# Side-chain swaps in a minibinder against a UspA domain

The target is a UspA domain-containing protein from Desulfobulbaceae: MDDWQRFLIAMDKSETSRRAVRYVGNMARGLATKHIHLLHVYPEPPPDFYIKGGQLDRYQMLKDERAGLFLQDASIILEGMGINGRDISQQICMAEGKTISQTVLDIRKEGEFGTVVTGKRGVSKAEEFLFGSISNALARHARDFTAWIVG

The starting minibinder has 72 residues: MKPKIVVIVKKLDDSIIRLIRRLLREFGNSLLIVFEEKDGLYEFSFYFYNEDYANYMKYLAKKYGIEYYVVQ

Backbone model:
Amino acid sequence: MDDWQRFLIAMDKSETSRRAVRYVGNMARGLATKHIHLLHVYPEPPPDFYIKGGQLDRYQMLKDERAGLFLQDASIILEGMGINGRDISQQICMAEGKTISQTVLDIRKEGEFGTVVTGKRGVSKAEEFLFGSISNALARHARDFTAWIVG
Amino acid sequence: MKPKIVVIVKKLDDSIIRLIRRLLREFGNSLLIVFEEKDGLYEFSFYFYNEDYANYMKYLAKKYGIEYYVVQ
């Protein structure tokens, strides 16, 4: 399987995330080999969280439960488009000691995903981040990836 | 960043899907695609990091019968 057929969808509950899922489904269905990894990354709790009596495991459990619902909805969309469930994976994680965007790129690199997809957020930080990451990799002649920004 | 190439289509048919799949296969390590849906149209903005990639996309678009617009 070539890296470009390994799709990483960095998503949340938004409509642009659901649109991104459908666009990936359109591009991936009919490929003999493909993999679609549905990823949600959420931030660490705010700085005053523990002072206010917050518990990390409960924070993570709530975030994981909510993300599980919309990742499952995305899997259902892809399966309805003819994507086999064996070609779909899900991941939920907290960004620990780094930004959400850096966490996404680390997972992209570790999993060798050649295509990274995210939903647009207005004049979004995701666009600027992915744009800069691709530009930097080309300047260094490094192996890289294609980015999709879905509005 | 090299010139932006824009494709606007009324529906996501086989020709635009084939173009995008080909670009992902050929340039899967060097492409940015911004996709927007507005006013019943689908707008794809392709950003290339060198002119050879952009020229190849223009060739493929012509081959697949897809109109494109170069934006500086």
């Amino acid at each position: 399987m070539d890296d470009w057929q390994r799709f990483l969808i960095a998503m949340d509950k938004s409509e642009t995330s659901r649109r991104a899922v459908r666009y990936v489904g359109n591009m991936a269905r009919g490929l003999a080999t493909k993999h679609i990894h549905l990823l949600h990354v959420y931030p660490e709790p705010p700085p005053d969280f523990y002072i206010k009596g917050g518990q990390l495991d409960r924070y993570q459990m709530l975030k994981d439960e909510r993300a599980g619902l919309f990742l499952q909805d995305a899997s259902i969309i892809l399966e309805g488009m003819g994507i086999n469930g064996r070609d779909i994976s899900q991941q939920i994680c907290m960004a620990e000691g780094k930004t959400i965007s850096q966490t996404v790129l680390d997972i992209r690199k570790e999993g060798e995903f050649g295509t990274v997809v995210t939903g647009k957020r207005g004049v979004s930080k995701a666009e600027e981040f992915l744009f800069g990451s691709i530009s930097n990799a080309l300047a260094r002649h490094a192996r890289d990836f294609t980015a999709w920004i879905v509005g | 960043m090299k010139p932006k190439i824009v494709v606007i289509v009324k529906k996501l048919d086989d020709s635009i899907i084939r173009l995008i799949r080909r670009l992902l296969r050929e340039f899967g390590n060097s492409l940015l695609i911004v996709f927007e849906e507005k006013d019943g149209l689908y707008e794809f903005s392709f950003y290339f990091y060198n002119e050879d990639y952009a020229n190849y996309m223009k060739y493929l678009a012509k081959k697949y019968g897809i109109e494109y617009y170069v934006v500086q």

The site combines a target strand, T146 to V150, with helical residues including W4, Y23 and M27. The binder's second strand pairs with the target strand through backbone hydrogen bonds, while its first helix lies against target W4, M27 and W148. All structures and binding outcomes here come from computation, not measurement.

Each variant is compared with the template, the best design so far. Swaps always refer to binder residues.

## 1. Positions 31 and 49

With L31->I and Y49->A, computed binding goes down. Strand residue 31 keeps its backbone pairing but leaves target T146, and loop residue 49 loses target I134. Either loss of packing could be responsible.

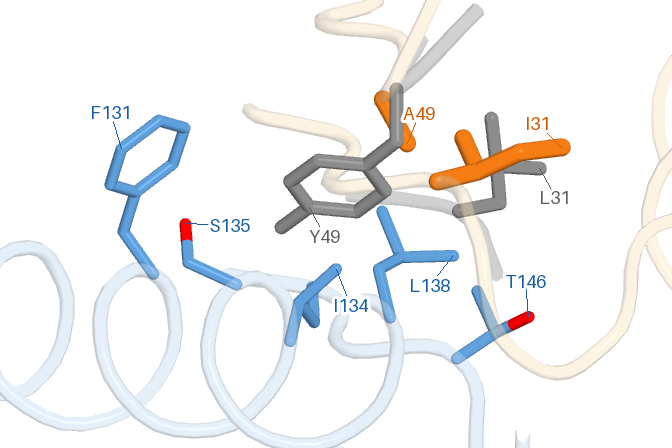
L31->I and Y49->A near target I134, L138 and T146, with old side chains gray, new ones orange and target residues blue. Only one of the repeated predictions is pictured each time, with dashes for its possible hydrogen bonds; only those that persist from model to model count as bonds in the text.

## 2. Positions 24, 32 and 36

L24->Q, L32->V and E36->D together give a far better predicted binder. In the helix, glutamine keeps leucine's packing against target W4, T146 and W148 and adds hydrogen bonds to T115 and W148. Those bonds are a plausible source of the gain, since the strand swaps shed contacts: V32 leaves target I134 and I149, and D36 loses the salt bridge to target K120. All three swaps enter the template.

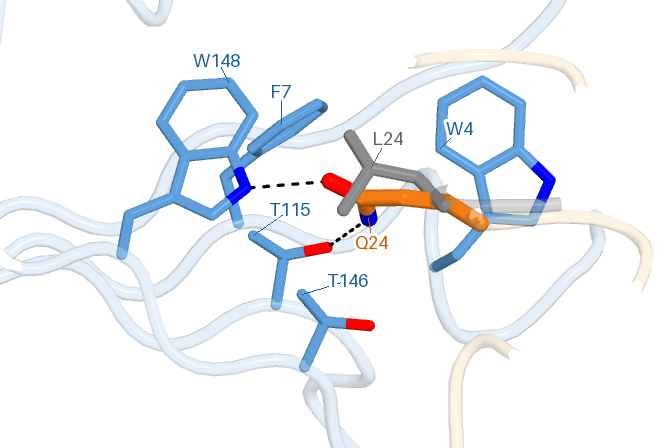
L24->Q beside target W4, T115, T146 and W148.

## 3. Positions 21, 24 and 31

The variant with R21->E, Q24->L and L31->Y scores far below the template. Leucine cannot form glutamine's side-chain hydrogen bonds, and E21 loses the bond to target M27's backbone while placing a negative charge against hydrophobic residues. Y31 keeps the old contacts, so suspicion falls mainly on the helix.

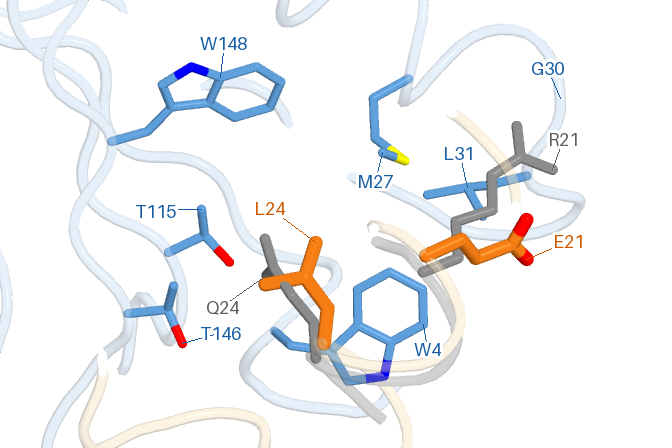
Q24->L and R21->E near target W4, M27, T115 and W148.

## 4. Positions 21, 25 and 29

R21->L, R25->K and N29->K are predicted to be tolerated, with binding about level. L21 still packs against target W4, M27 and L31, suggesting that arginine's hydrogen bond is dispensable when a hydrophobic group takes its place. K25 settles against target W4, and loop residue K29 retains target D144.

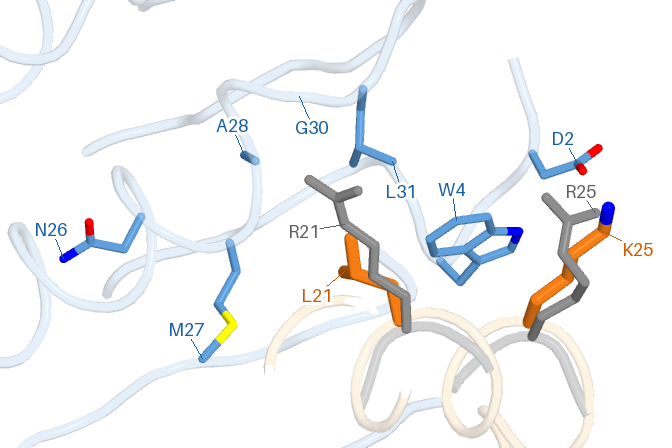
R21->L and R25->K near target D2, W4, M27 and L31.

## 5. Positions 2, 24 and 29

Computed binding falls with K2->Q, Q24->L and N29->Q. Residue 2 had little contact to lose, and residue 29 keeps its partners. L24 preserves the packing but lacks the hydrogen bonds to target T115 and W148, strengthening the case for glutamine.

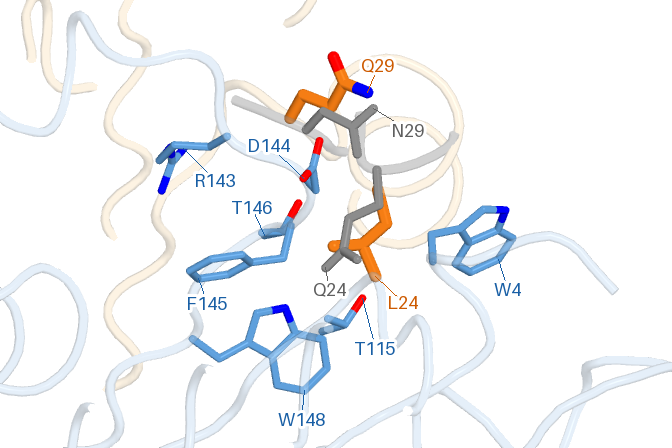
Q24->L and N29->Q near target T115, R143, D144 and W148.

## 6. Positions 35 and 49

F35->R with Y49->F is predicted to be severely damaging. Arginine keeps the strand pairing and bonds to target G151's backbone, but leaves W148 and V150; its charge may suit this hydrophobic patch poorly. Meanwhile, F49 shifts from target L138 to A142 and R143.

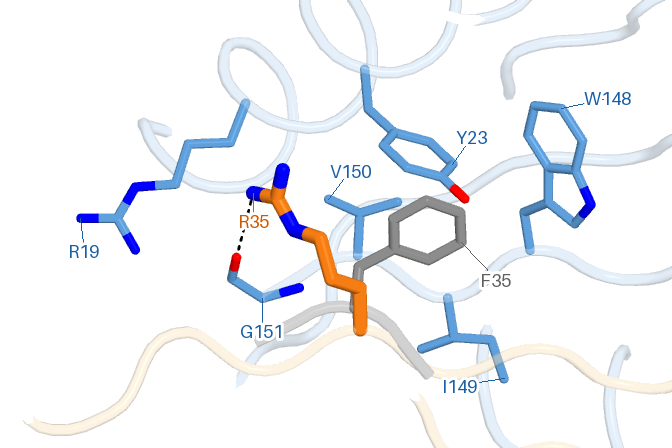
F35->R beside target Y23, W148, V150 and G151.

## 7. Positions 17 and 35

I17->S and F35->V make the design much less likely to bind, by the model. Serine only grazes target M27, where isoleucine sat firmly, and valine no longer reaches target V150. Shrinking both side chains may leave the helix and strand underpacked.

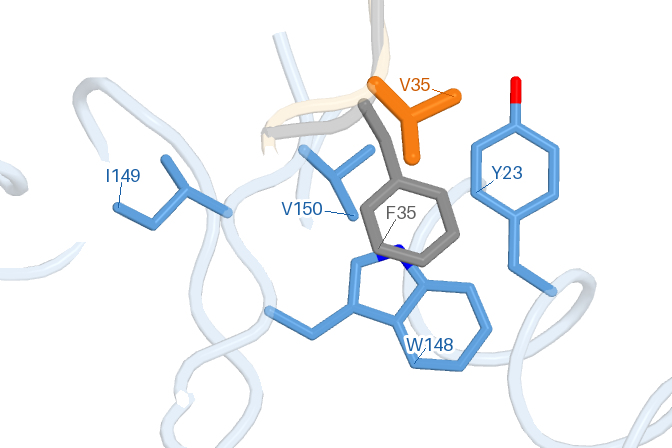
F35->V beside target Y23, W148 and V150.

## 8. Positions 33, 36 and 37

After I33->F, D36->E and E37->Y, computed binding drops steeply. In the template, I33 lies against target W148 and E37 hydrogen-bonds to target Y23. The variant cannot be placed reliably on the target, so no new contacts are available to explain the drop.

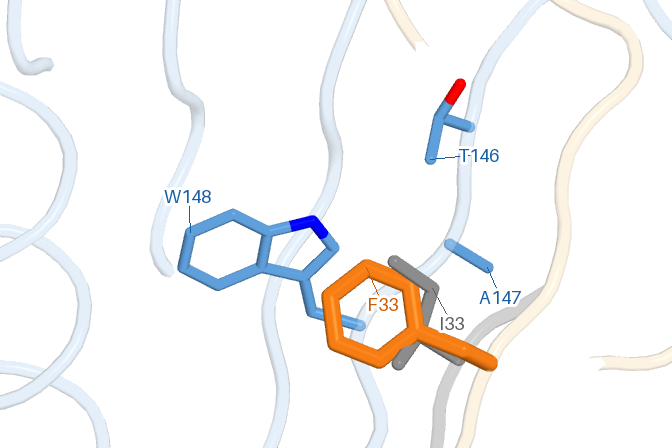
I33->F near target T146, A147 and W148.

## 9. Positions 28, 35 and 37

G28->Q, F35->W and E37->D yield a much poorer predicted binder. W35 adds contact with target M27 and D37 forms a salt bridge with target R19, but residue 28 loses its backbone hydrogen bonds to target T146. This loop may need glycine's conformational freedom, although tryptophan's bulk could also contribute.

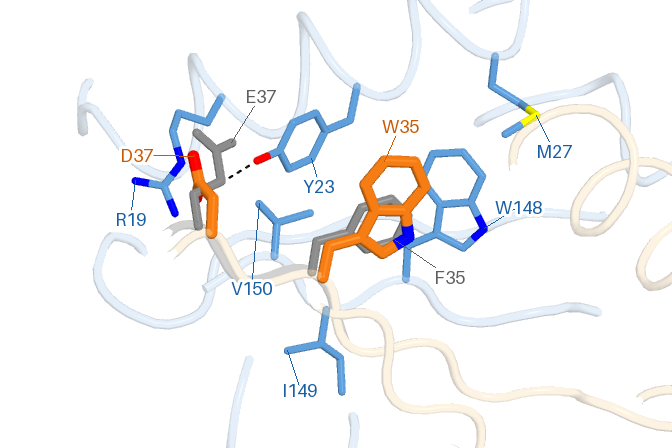
F35->W and E37->D near target R19, Y23, M27 and W148.

## 10. Positions 17, 20 and 37

Combining I17->V, I20->Y and E37->N lowers computed binding. V17 stays on target M27, while N37 loses target Y23. The larger Y20 hydrogen-bonds to target W148, but binder Q24 loses its bonds to both W148 and T115, suggesting that the two side chains compete for space.

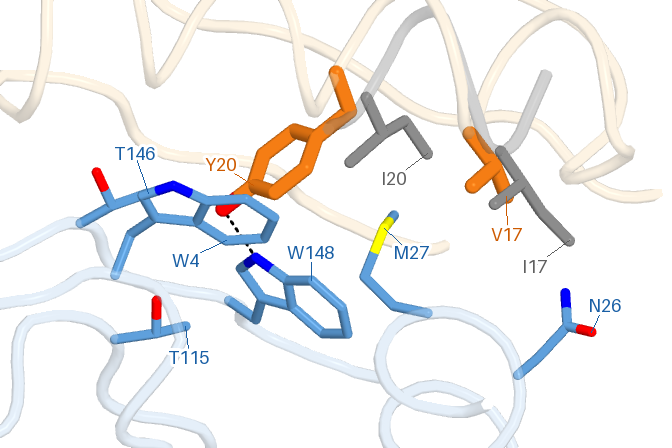
I20->Y and I17->V near target W4, M27, T115 and W148.

## 11. Positions 24, 33 and 35

Q24->H, I33->F and F35->V score far below the template. Histidine bonds to target T146 instead of T115 and W148, and V35 packs only against target Y23. F33 retains isoleucine's contacts, making the other swaps likelier causes.

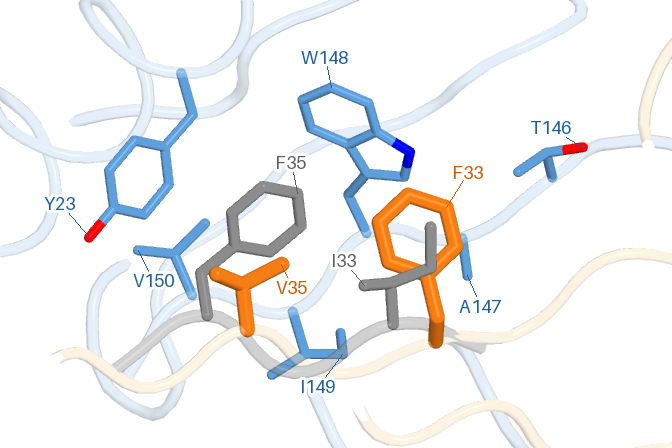
F35->V and I33->F near target Y23, T146, W148 and V150.

## 12. Positions 31 and 35

With L31->N and F35->I, computed binding hardly moves. N31 leaves target T146 and I35 leaves target W148 and V150, but both retain their backbone pairing. New hydrogen bonds from binder N29 and S30 to the target backbone at R143 and F145 may compensate.

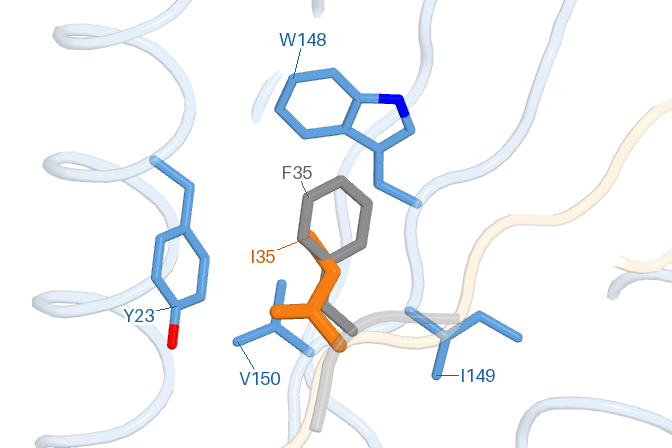
F35->I beside target Y23, W148 and V150.

## 13. Positions 17 and 35

I17->Q with F35->I is an equally good predicted binder. Glutamine maintains contact with target M27 and also reaches N26. I35 again packs only on target Y23, so losing W148 and V150 cannot by itself explain the declines with other residues here.

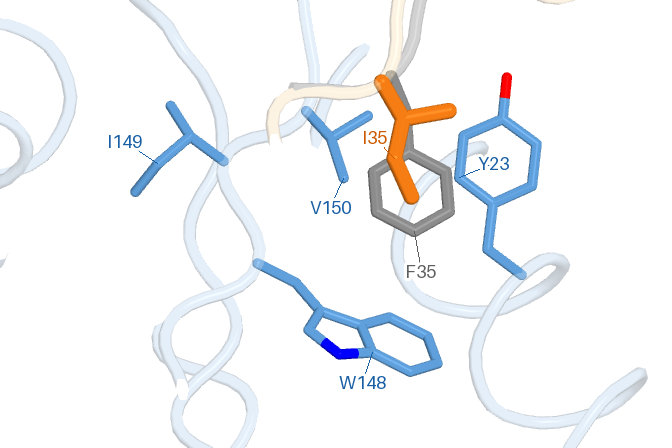
F35->I near target Y23, I149 and V150.

## 14. Positions 12 and 31

Computed binding goes down sharply with L12->V and L31->E. Loop residue 12 loses target Y23, and E31 loses its backbone bond to target A147. Binder Q24 also releases target W148, so the disturbance appears to spread beyond the swapped positions.

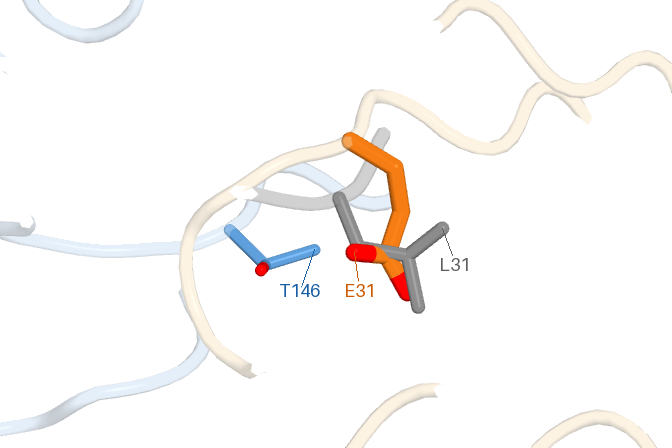
L31->E beside target T146.

## 15. Positions 25 and 34

R25->H and V34->A leave predicted binding essentially unchanged. Histidine, like arginine, only brushes target W4, while alanine gives up most of the contact with target I149. Neither side chain seems to contribute much.

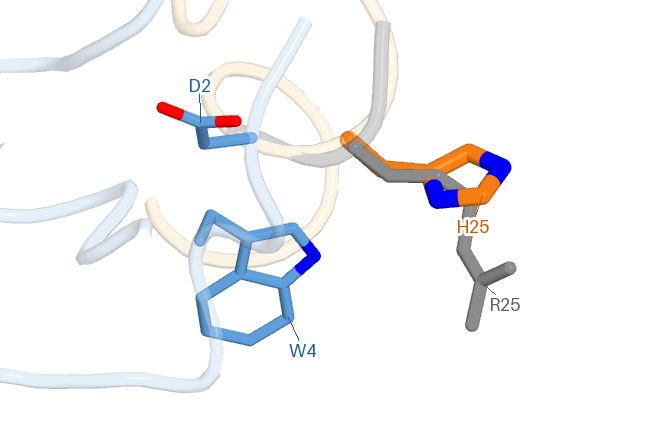
R25->H near target D2 and W4.

## 16. Positions 31, 35 and 49

L31->V, F35->L and Y49->L are predicted to be damaging. V31 loses the backbone bond to target A147, and L49 detaches from target L138. Because L35 makes the same contacts as the tolerated isoleucine, those other losses offer the readier explanation.

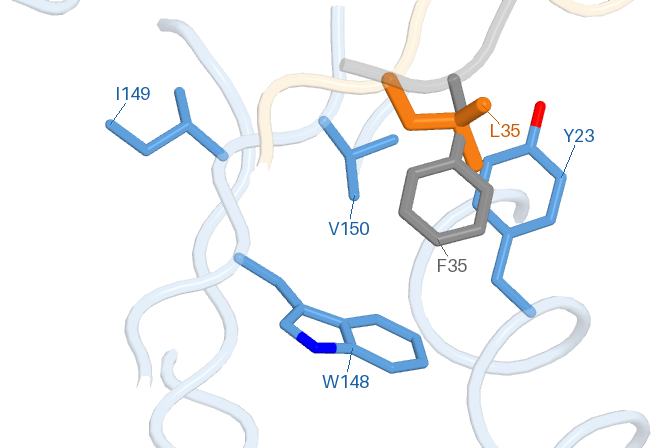
F35->L beside target Y23, W148 and V150.

## 17. Positions 24 and 32

By the model, Q24->H with V32->Q is far less likely to bind. H24 keeps only its packing on target W4, perhaps because a rigid ring cannot reproduce glutamine's bonding geometry. Q32 trades target F131 and A147 for L138 and I149, placing an amide among hydrophobic side chains.

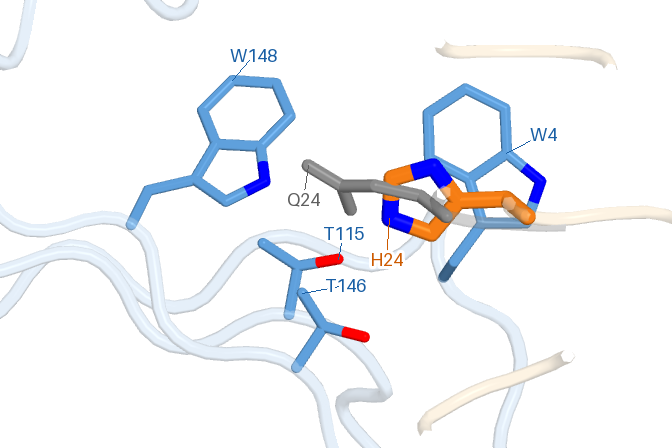
Q24->H near target W4, T115, T146 and W148.

## 18. Positions 21, 25 and 35

The combination of R21->N, R25->A and F35->W scores far lower. Short, polar N21 loses target M27 and L31, a plausible cost, whereas A25 packs against target W4. W35 again reaches target M27, and again the extra contact fails to rescue the variant.

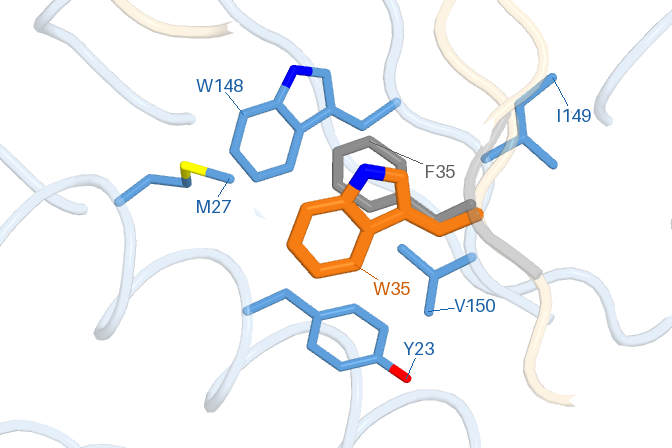
F35->W beside target Y23, M27, W148 and V150.

## 19. Positions 21 and 30

R21->F with S30->G is predicted to be advantageous. Phenylalanine gives up arginine's hydrogen bond but keeps target W4, M27 and L31 and extends to F7, A28 and W148. Filling this hydrophobic pocket probably drives the gain, though G30, which only skims the target, may help by making the loop more flexible. Both swaps enter the template.

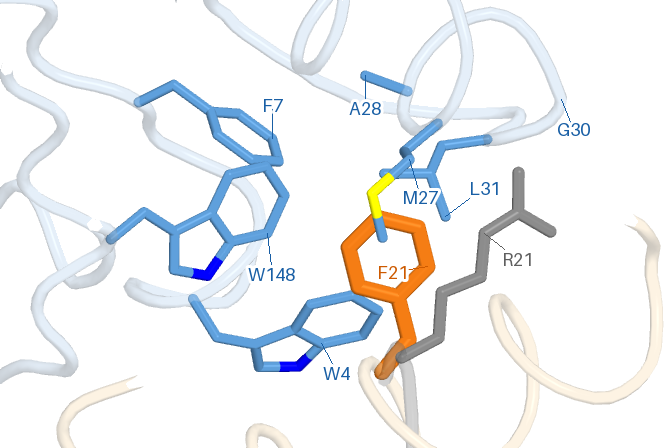
R21->F among target W4, F7, M27, A28, L31 and W148.

## What the predictions favor

The best design carries R21->F, L24->Q, S30->G, L32->V and E36->D: MKPKIVVIVKKLDDSIIRLIFRLQREFGNGLVIVFDEKDGLYEFSFYFYNEDYANYMKYLAKKYGIEYYVVQ

It is a far better predicted binder than the starting design, and its interface is modelled with confidence.

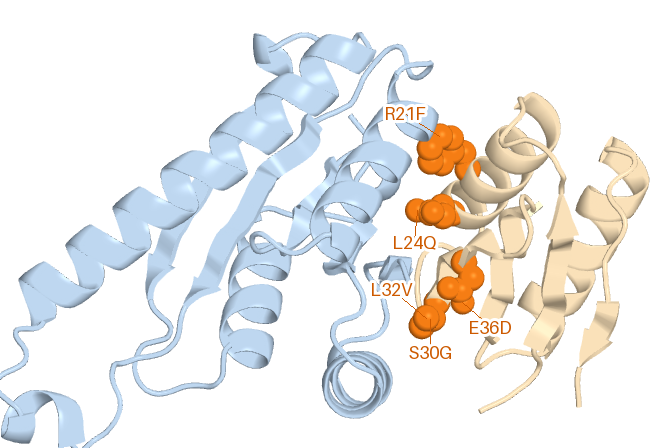
The final complex, with the target pale blue, the binder pale orange and side chains that differ from the start as orange spheres.

The predictions favor a binder whose residues 31, 33 and 35 pair with the target backbone at A147, I149 and G151, preceded by glycine at 28 bonding to target T146. On the helix, they favor a large hydrophobic ring at 21 in the pocket around target W4 and M27, and glutamine at 24 bonding to target T115 and W148. Position 35 suits phenylalanine or isoleucine against target Y23, which binder L12 and E37 also engage. Positions 25 and 34 appear permissive.

The changes to avoid, as inferred from combined swaps, are acidic or short polar residues at 21, leucine or histidine at 24, and bulk at 20 that disturbs Q24. Arginine, valine and tryptophan at 35 occur only in much poorer predicted binders, and variants that break the backbone bonds at 28 or 31 also score lower.